How do you cover exposed aromatic rings on a protein while also satisfying the charged and polar groups around them? That is the problem at this site on a Streptococcus OmpR/PhoB-type domain-containing protein.

Here is the target: MDLGDLVIYHVTHEVHIGDRSLELTVKSFELLWILASNPERAFSKTELYEKVWQEEYVDDSNTLNVHIYALRQELTKYTNSNTPAIKTVWGLGYKMERPRD

And here is our starting minibinder, 81 residues long: SNEEEEEVINKVLELVAARGEKAIEEFIEKHPKVLKDDDEIDEFQDKMYDKAKEKAKGKSVDDAKDIVEEAIEEAIEEALQ

In silico complex, binder last:
Amino acid sequence: MDLGDLVIYHVTHEVHIGDRSLELTVKSFELLWILASNPERAFSKTELYEKVWQEEYVDDSNTLNVHIYALRQELTKYTNSNTPAIKTVWGLGYKMERPRD
Amino acid sequence: SNEEEEEVINKVLELVAARGEKAIEEFIEKHPKVLKDDDEIDEFQDKMYDKAKEKAKGKSVDDAKDIVEEAIEEAIEEALQ
Repeated sequence: MDLGDLVIYHVTHEVHIGDRSLELTVKSFELLWILASNPERAFSKTELYEKVWQEEYVDDSNTLNVHIYALRQELTKYTNSNTPAIKTVWGLGYKMERPRD
Repeated sequence: SNEEEEEVINKVLELVAARGEKAIEEFIEKHPKVLKDDDEIDEFQDKMYDKAKEKAKGKSVDDAKDIVEEAIEEAIEEALQ
């Protein structure tokens, strides 16, 4: 799957931005896959957590937020204008914006 | 060591994830016109994480709460300038 310079191979859990490979935890990879597969779609924290952790979301889970921060850092580490961005939708959750093109 | 530094950073990030979100909610309620859109809120939140992560260098897990509080206070001061 491709989204700008971001390329994700779900079967092998490989992620590239251009020629560079990203090192992601299993949970961060699955979050990225869900967001990148549905660009511009706002996901609630409950929705993302339950899809990835396969258990009921409890309101005080800071685990999701930390994984999202880590993903943002990896996406911006080697970024250019063709790398998608994860945005917070305050009061709801997160979405992935399409790269500017 | 990398293992000790990683432990401190992970603890700090967990605390920022909890304390920072609450601080942003309180900030928006108290100063409803300072952060104008979702992009500015994201920048404010990311600044809290970045400051805390930088301050965690060379520190211990026992310092994590103080580090996070200081990082949040600095981010708030910068946003109000």

The binder's first helix sets Leu13 against target Tyr69 and pairs Glu21 with target Lys45. Its second helix offers Asp39 to target Lys87, and Asp42 and Asp46 to target Arg72. Both helices touch Trp90, on a target loop.

Every structure and binding change here comes from computation, and none has been observed experimentally. Each trial mutates the current lead, the best binder so far.

## Trial 1: L13I and Y49N

From what the model says, L13I with Y49N likely diminishes binding. Binder Leu13 and Tyr49 rest against target Tyr69 from separate helices, and the variant has no reliable placement on the target. Reshaping one side chain and shrinking the other may disturb that packing, though we cannot separate their effects.

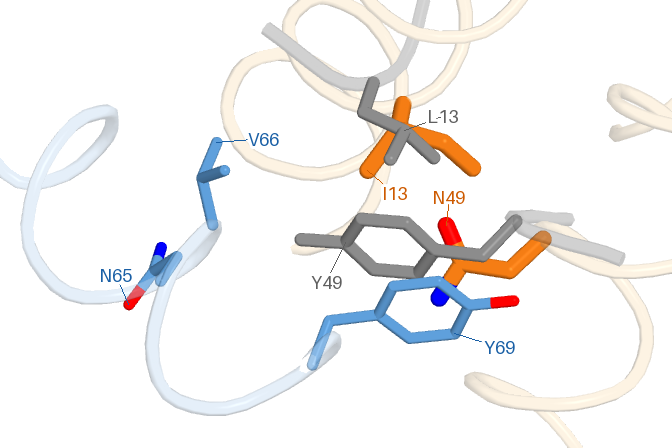
Y49N and L13I, with old side chains in gray, new ones in orange, and target Asn65, Val66 and Tyr69 in blue. These views use one predicted model apiece and draw its polar contacts as dashes; some don't hold up in repeat predictions, and the text doesn't count them.

## Trial 2: D46L and Y49M

What D46L with Y49M produces, where the target is concerned, is essentially unaltered predicted binding. Binder position 46 trades its salt bridge to target Arg72 for packing against that arginine and Tyr69, while binder Met49 keeps the old tyrosine's contact. Binder Ala17 leaves target Asn62. Gains and losses may cancel, and we keep the starting design.

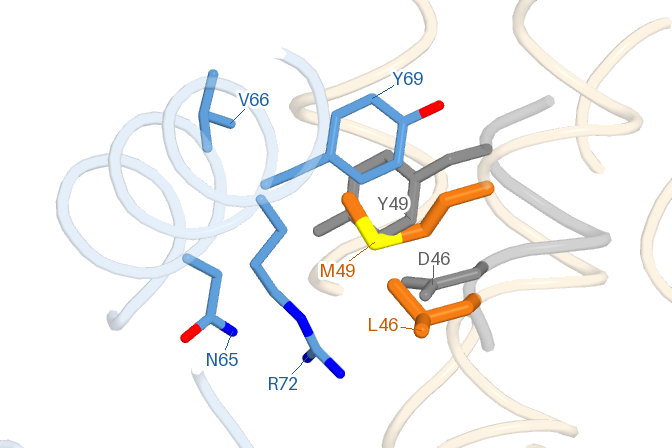
D46L and Y49M beside target Asn65, Val66, Tyr69 and Arg72.

## Trial 3: L13Y and E14T

Basically, L13Y with E14T pushes predicted binding downward. Beforehand, binder Leu13 touches target Tyr69, and binder Glu14 makes a backbone hydrogen bond to target Asn62. Afterward, the model cannot place the binder with confidence. Tyrosine may crowd the site, or threonine may unsettle the first helix.

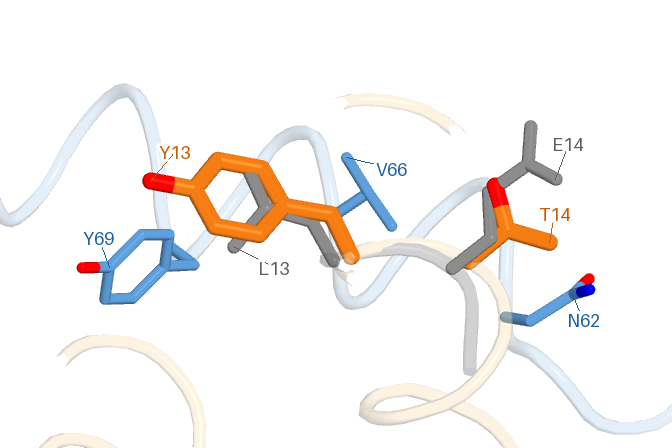
L13Y and E14T with target Asn62, Val66 and Tyr69.

## Trial 4: I24T and D46Y

According to the model, I24T with D46Y likely enhances binding. Binder Thr24 touches target Trp90, as isoleucine does. On the second helix, Tyr46 gives up aspartate's salt bridge and lies against target Tyr69 and Arg72. An aromatic ring suits both another ring and arginine's flat, charged end, which could explain the gain, although neither mutation is tested alone. Both enter the current lead.

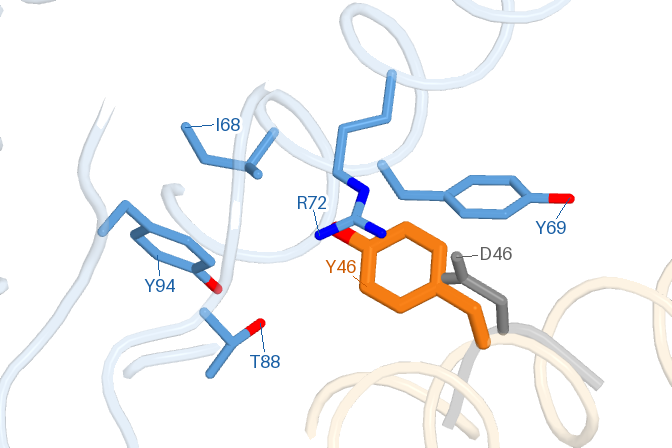
D46Y among target Ile68, Tyr69, Arg72, Thr88 and Tyr94.

## Trial 5: A17K and E21Y

What A17K with E21Y produces in the model is much weaker binding. In the current lead, little Ala17 fits against target Asn62, while Glu21 pairs with target Lys45 and touches target Trp90. The variant has no dependable bound structure, but removing that acid and adding bulk at both positions plausibly spoils the first helix's fit.

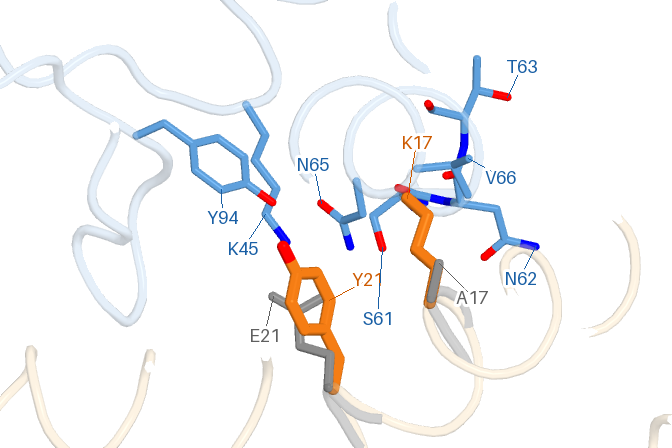
E21Y and A17K, laid onto the earlier design's pose, near target Lys45, Ser61, Asn62 and Asn65.

## Trial 6: I41K

Basically, I41K pushes predicted binding sharply upward. Either side chain, here on the second helix, packs against target Trp90. Lysine can lay its carbon chain along a ring and bring a positive charge toward its face, so a cation–pi attraction is one possible reason. Elsewhere, binder Ala17 gains a backbone hydrogen bond to target Asn65, and binder Ile28 leaves the tryptophan. We carry Lys41 forward.

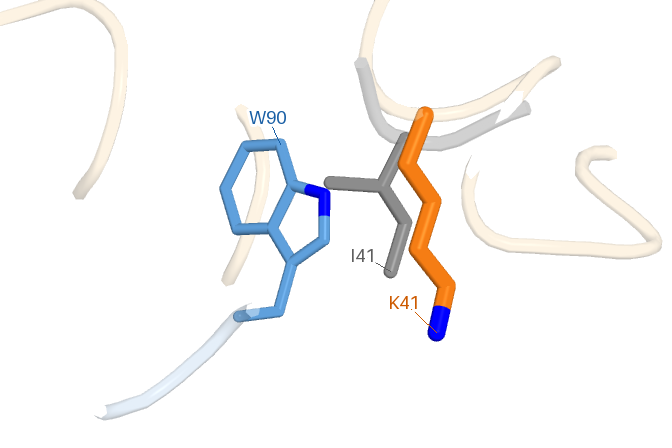
I41K next to target Trp90.

## Trial 7: E14Q and Y49H

From what the model says, E14Q with Y49H likely diminishes binding a great deal. Binder Glu14 only grazes target Asn62 and Val66 in the current lead, whereas binder Tyr49 leans on target Tyr69. Histidine's smaller, more polar ring may serve poorly there, but with paired mutations and no trustworthy complex, that remains a guess.

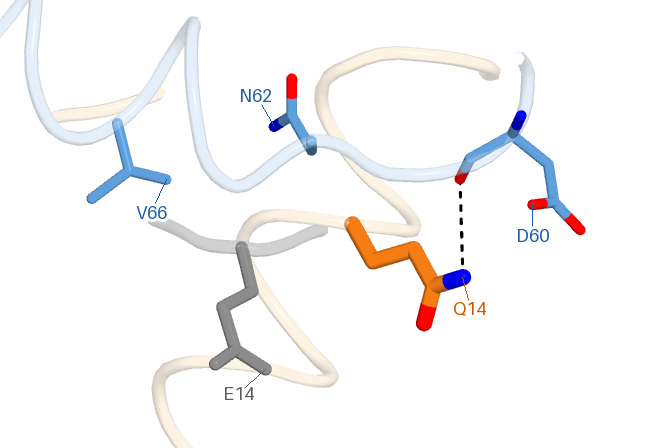
E14Q near target Asp60, Asn62 and Val66.

## Trial 8: A18G and A75V

What A18G with A75V produces is tighter predicted binding. Binder Ala18 hardly reaches target Asn62, but glycine makes a backbone hydrogen bond to it, perhaps because losing the methyl allows a closer approach. Binder Glu21 meanwhile leaves target Trp90. Position 75, on the binder's third helix, has no lasting target contact either way, though it could affect the fold. We keep both mutations.

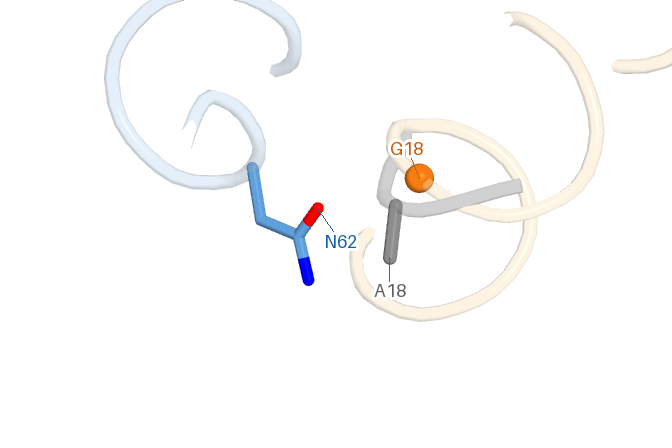
A18G beside target Asn62.

## Trial 9: D42I and Y46L

Basically, D42I with Y46L pushes computed binding steeply downward, leaving no convincing bound arrangement. Binder Asp42 normally forms a salt bridge with target Arg72 and hydrogen bonds with the backbone and side chain of target Thr88. Isoleucine's side chain can do none of that, and leucine removes the ring lying against target Tyr69 and Arg72.

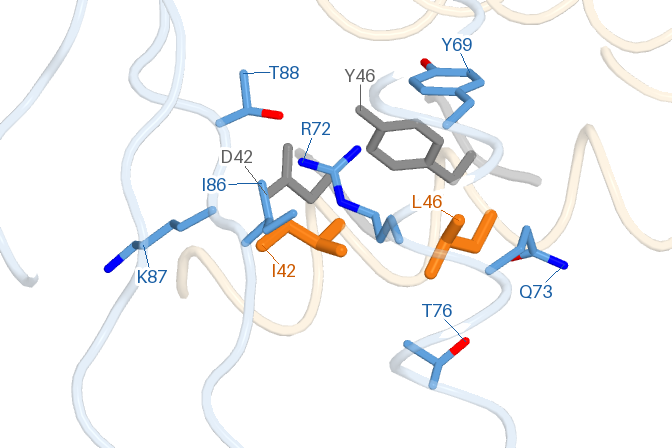
D42I and Y46L with target Tyr69, Arg72, Lys87 and Thr88.

## Trial 10: D42N

The model says that D42N likely diminishes binding severely. Binder Asn42 keeps the hydrogen bonds to target Thr88 but loses the salt bridge to target Arg72. Binder Gln45 and Tyr46 add hydrogen bonds to that threonine, while binder Asp39 comes near the like charge of target Glu97. Because asparagine is so close to aspartate in shape, we can infer that the charge matters.

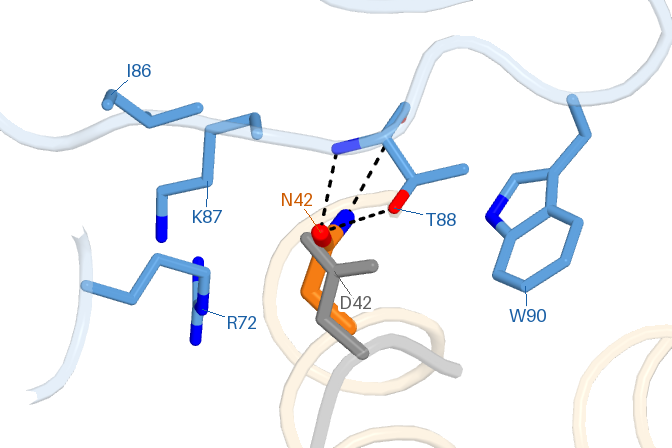
D42N among target Arg72, Lys87, Thr88 and Trp90.

## Trial 11: L13V and E25R

What L13V with E25R produces is far weaker modelled binding. Binder Val13 still touches target Tyr69, though binder Asp50 loses its hydrogen bond there. Binder position 25 goes from packing against target Trp90 to putting a positive charge near target Lys45. Repulsion is a plausible cause, but the shorter valine and shifted packing along the first helix may contribute.

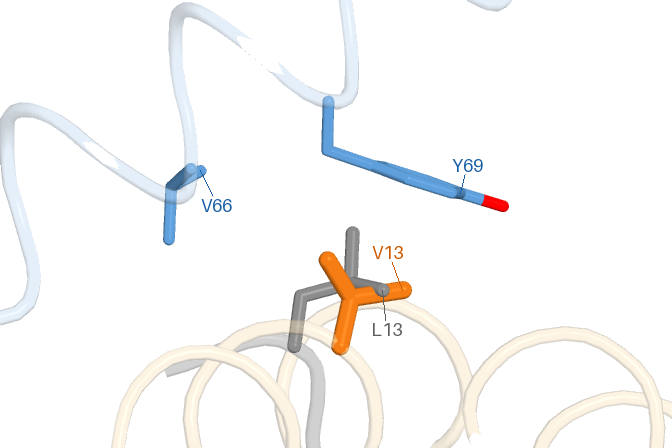
L13V beside target Val66 and Tyr69.

## Trial 12: T24A and K41I

Basically, T24A with K41I pushes expected binding a long way down. Both binder positions still touch target Trp90, and binder Ile28 returns to it, so the contacts alone do not explain the loss. Undoing I41K fits the idea that this ring prefers lysine nearby, although trimming Thr24 may also cost something.

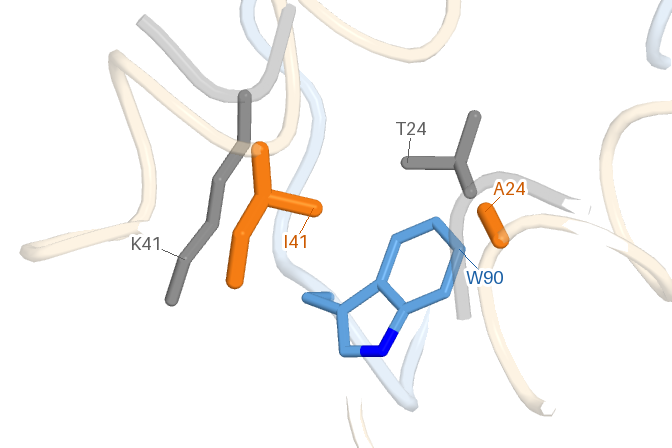
T24A and K41I around target Trp90.

## Trial 13: A17L and D39E

From what the model says, A17L with D39E likely diminishes binding greatly. Binder Leu17 meets target Val66 and Tyr69, giving up alanine's contacts with target Asn62 and Asn65. Binder Asp39 has salt bridges to target Lys87 and Arg100, whereas glutamate merely brushes the lysine. Binder Asp42 also loses its bond to the backbone of target Thr88, suggesting that the longer side chains displace the binder.

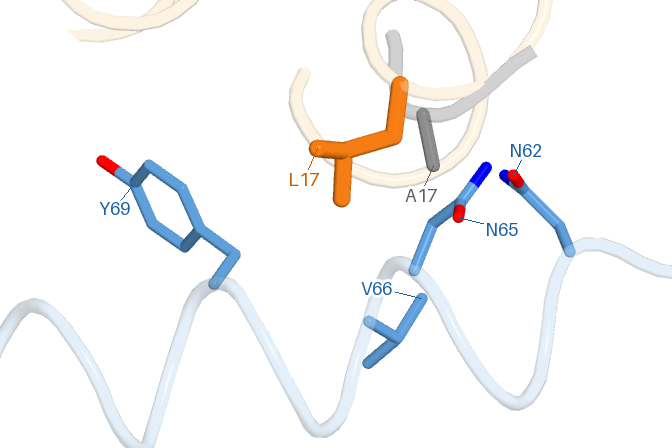
A17L with target Asn62, Asn65, Val66 and Tyr69.

## Trial 14: Y46E

What Y46E produces, where the target is concerned, is weaker predicted binding. You might expect binder Glu46 to pair with target Arg72, but it packs only against target Tyr69, which binder Lys53 now touches too. Tyrosine's ability to span both target residues seems more useful here than a negative charge.

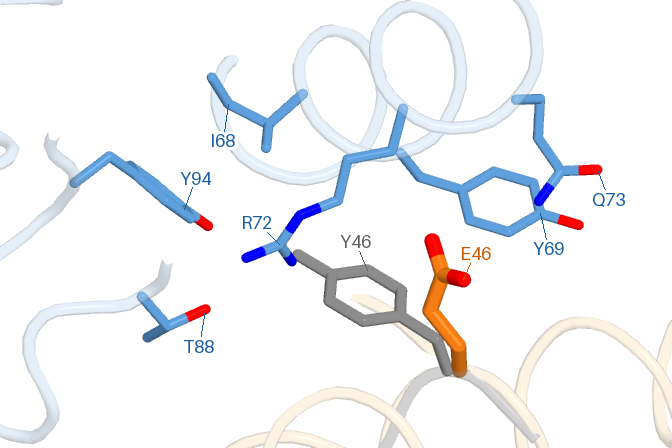
Y46E near target Tyr69, Arg72 and Gln73.

## Trial 15: Y46S

Basically, Y46S pushes modelled binding far downward. Binder Ser46 loses the packing against both target Tyr69 and Arg72, and just skims target Gln73. Set beside glutamate, which keeps part of that packing and suffers less, serine suggests that this position needs reach and surface area.

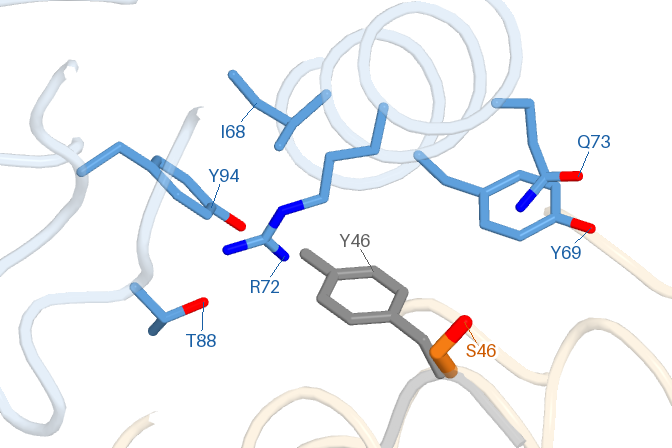
Y46S near target Tyr69, Arg72 and Gln73.

## Trial 16: E40D and Q45Y

By the model's account, E40D with Q45Y likely enhances binding. Binder position 40 has no persistent target contact before or after. Binder Tyr45 takes over glutamine's contact with target Trp90, plausibly offering a better surface for the ring, though we cannot credit it alone. Binder Lys53 gains a hydrogen bond to target Tyr69, and binder Glu14 swaps its backbone hydrogen bond to target Asn62 for packing. Both mutations join the current lead.

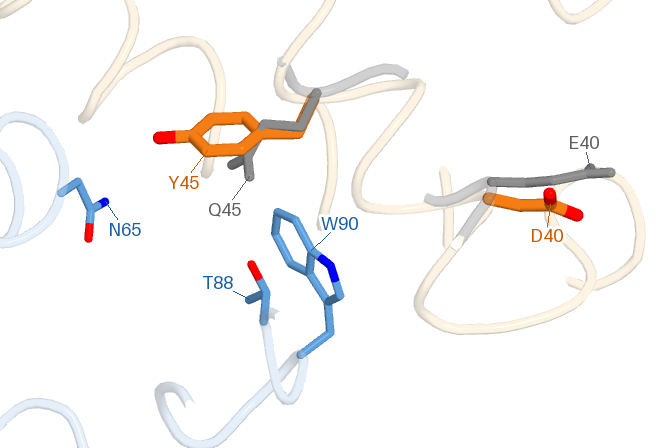
Q45Y and E40D with target Asn65, Thr88 and Trp90.

## Trial 17: D38E and Y45R

What D38E with Y45R produces is much weaker computed binding. Binder Asp38 and Tyr45 both lie against target Trp90, and once they change, the binder's placement becomes uncertain. Either mutation could disrupt the fit, so simply adding positive charge around this tryptophan does not appear to be enough.

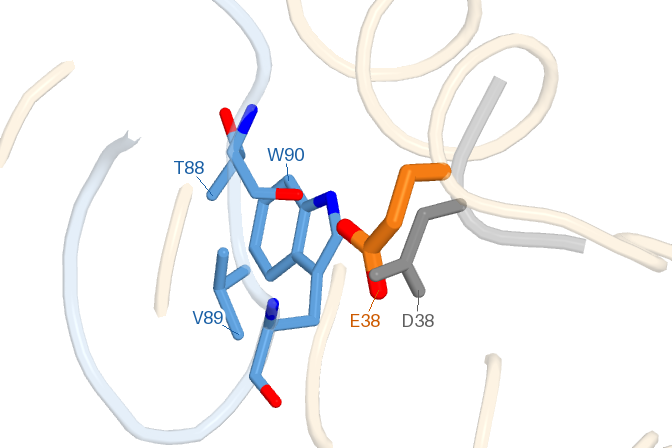
D38E, laid onto the earlier design's pose, beside target Thr88, Val89 and Trp90.

## What this target asks of a binder

The best design is the one from trial 16, carrying A18G, I24T, E40D, I41K, Q45Y, D46Y and A75V. Its interface is modelled with confidence, and its predicted binding is far better than the starting design's.

Here is its sequence: SNEEEEEVINKVLELVAGRGEKATEEFIEKHPKVLKDDDDKDEFYYKMYDKAKEKAKGKSVDDAKDIVEEAIEEVIEEALQ

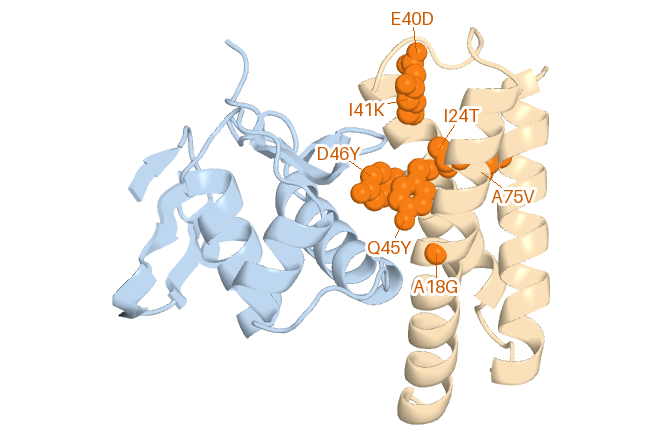
The whole final complex, with the target pale blue, the binder pale orange, and side chains that differ from the start as orange spheres.

On the binder's second helix, the predictions favor Asp42, engaging target Arg72 and Thr88; Lys41, against target Trp90; and Tyr46, across target Tyr69 and Arg72. Single mutations support each of these choices, and argue against a neutral amide at 42, isoleucine at 41, and serine or glutamate at 46.

The other preferences rest on paired mutations and are less certain. The predictions favor binder Thr24, Asp38 and Tyr45 around target Trp90, binder Leu13 and Tyr49 against target Tyr69, and the binder's acidic Glu21 and Asp39 facing target Lys45 and Lys87 respectively. They disfavor a positive charge at binder position 25, near target Lys45, and bulk at binder position 17. There and at position 18, they favor small residues that let the backbone approach target Asn62 and Asn65.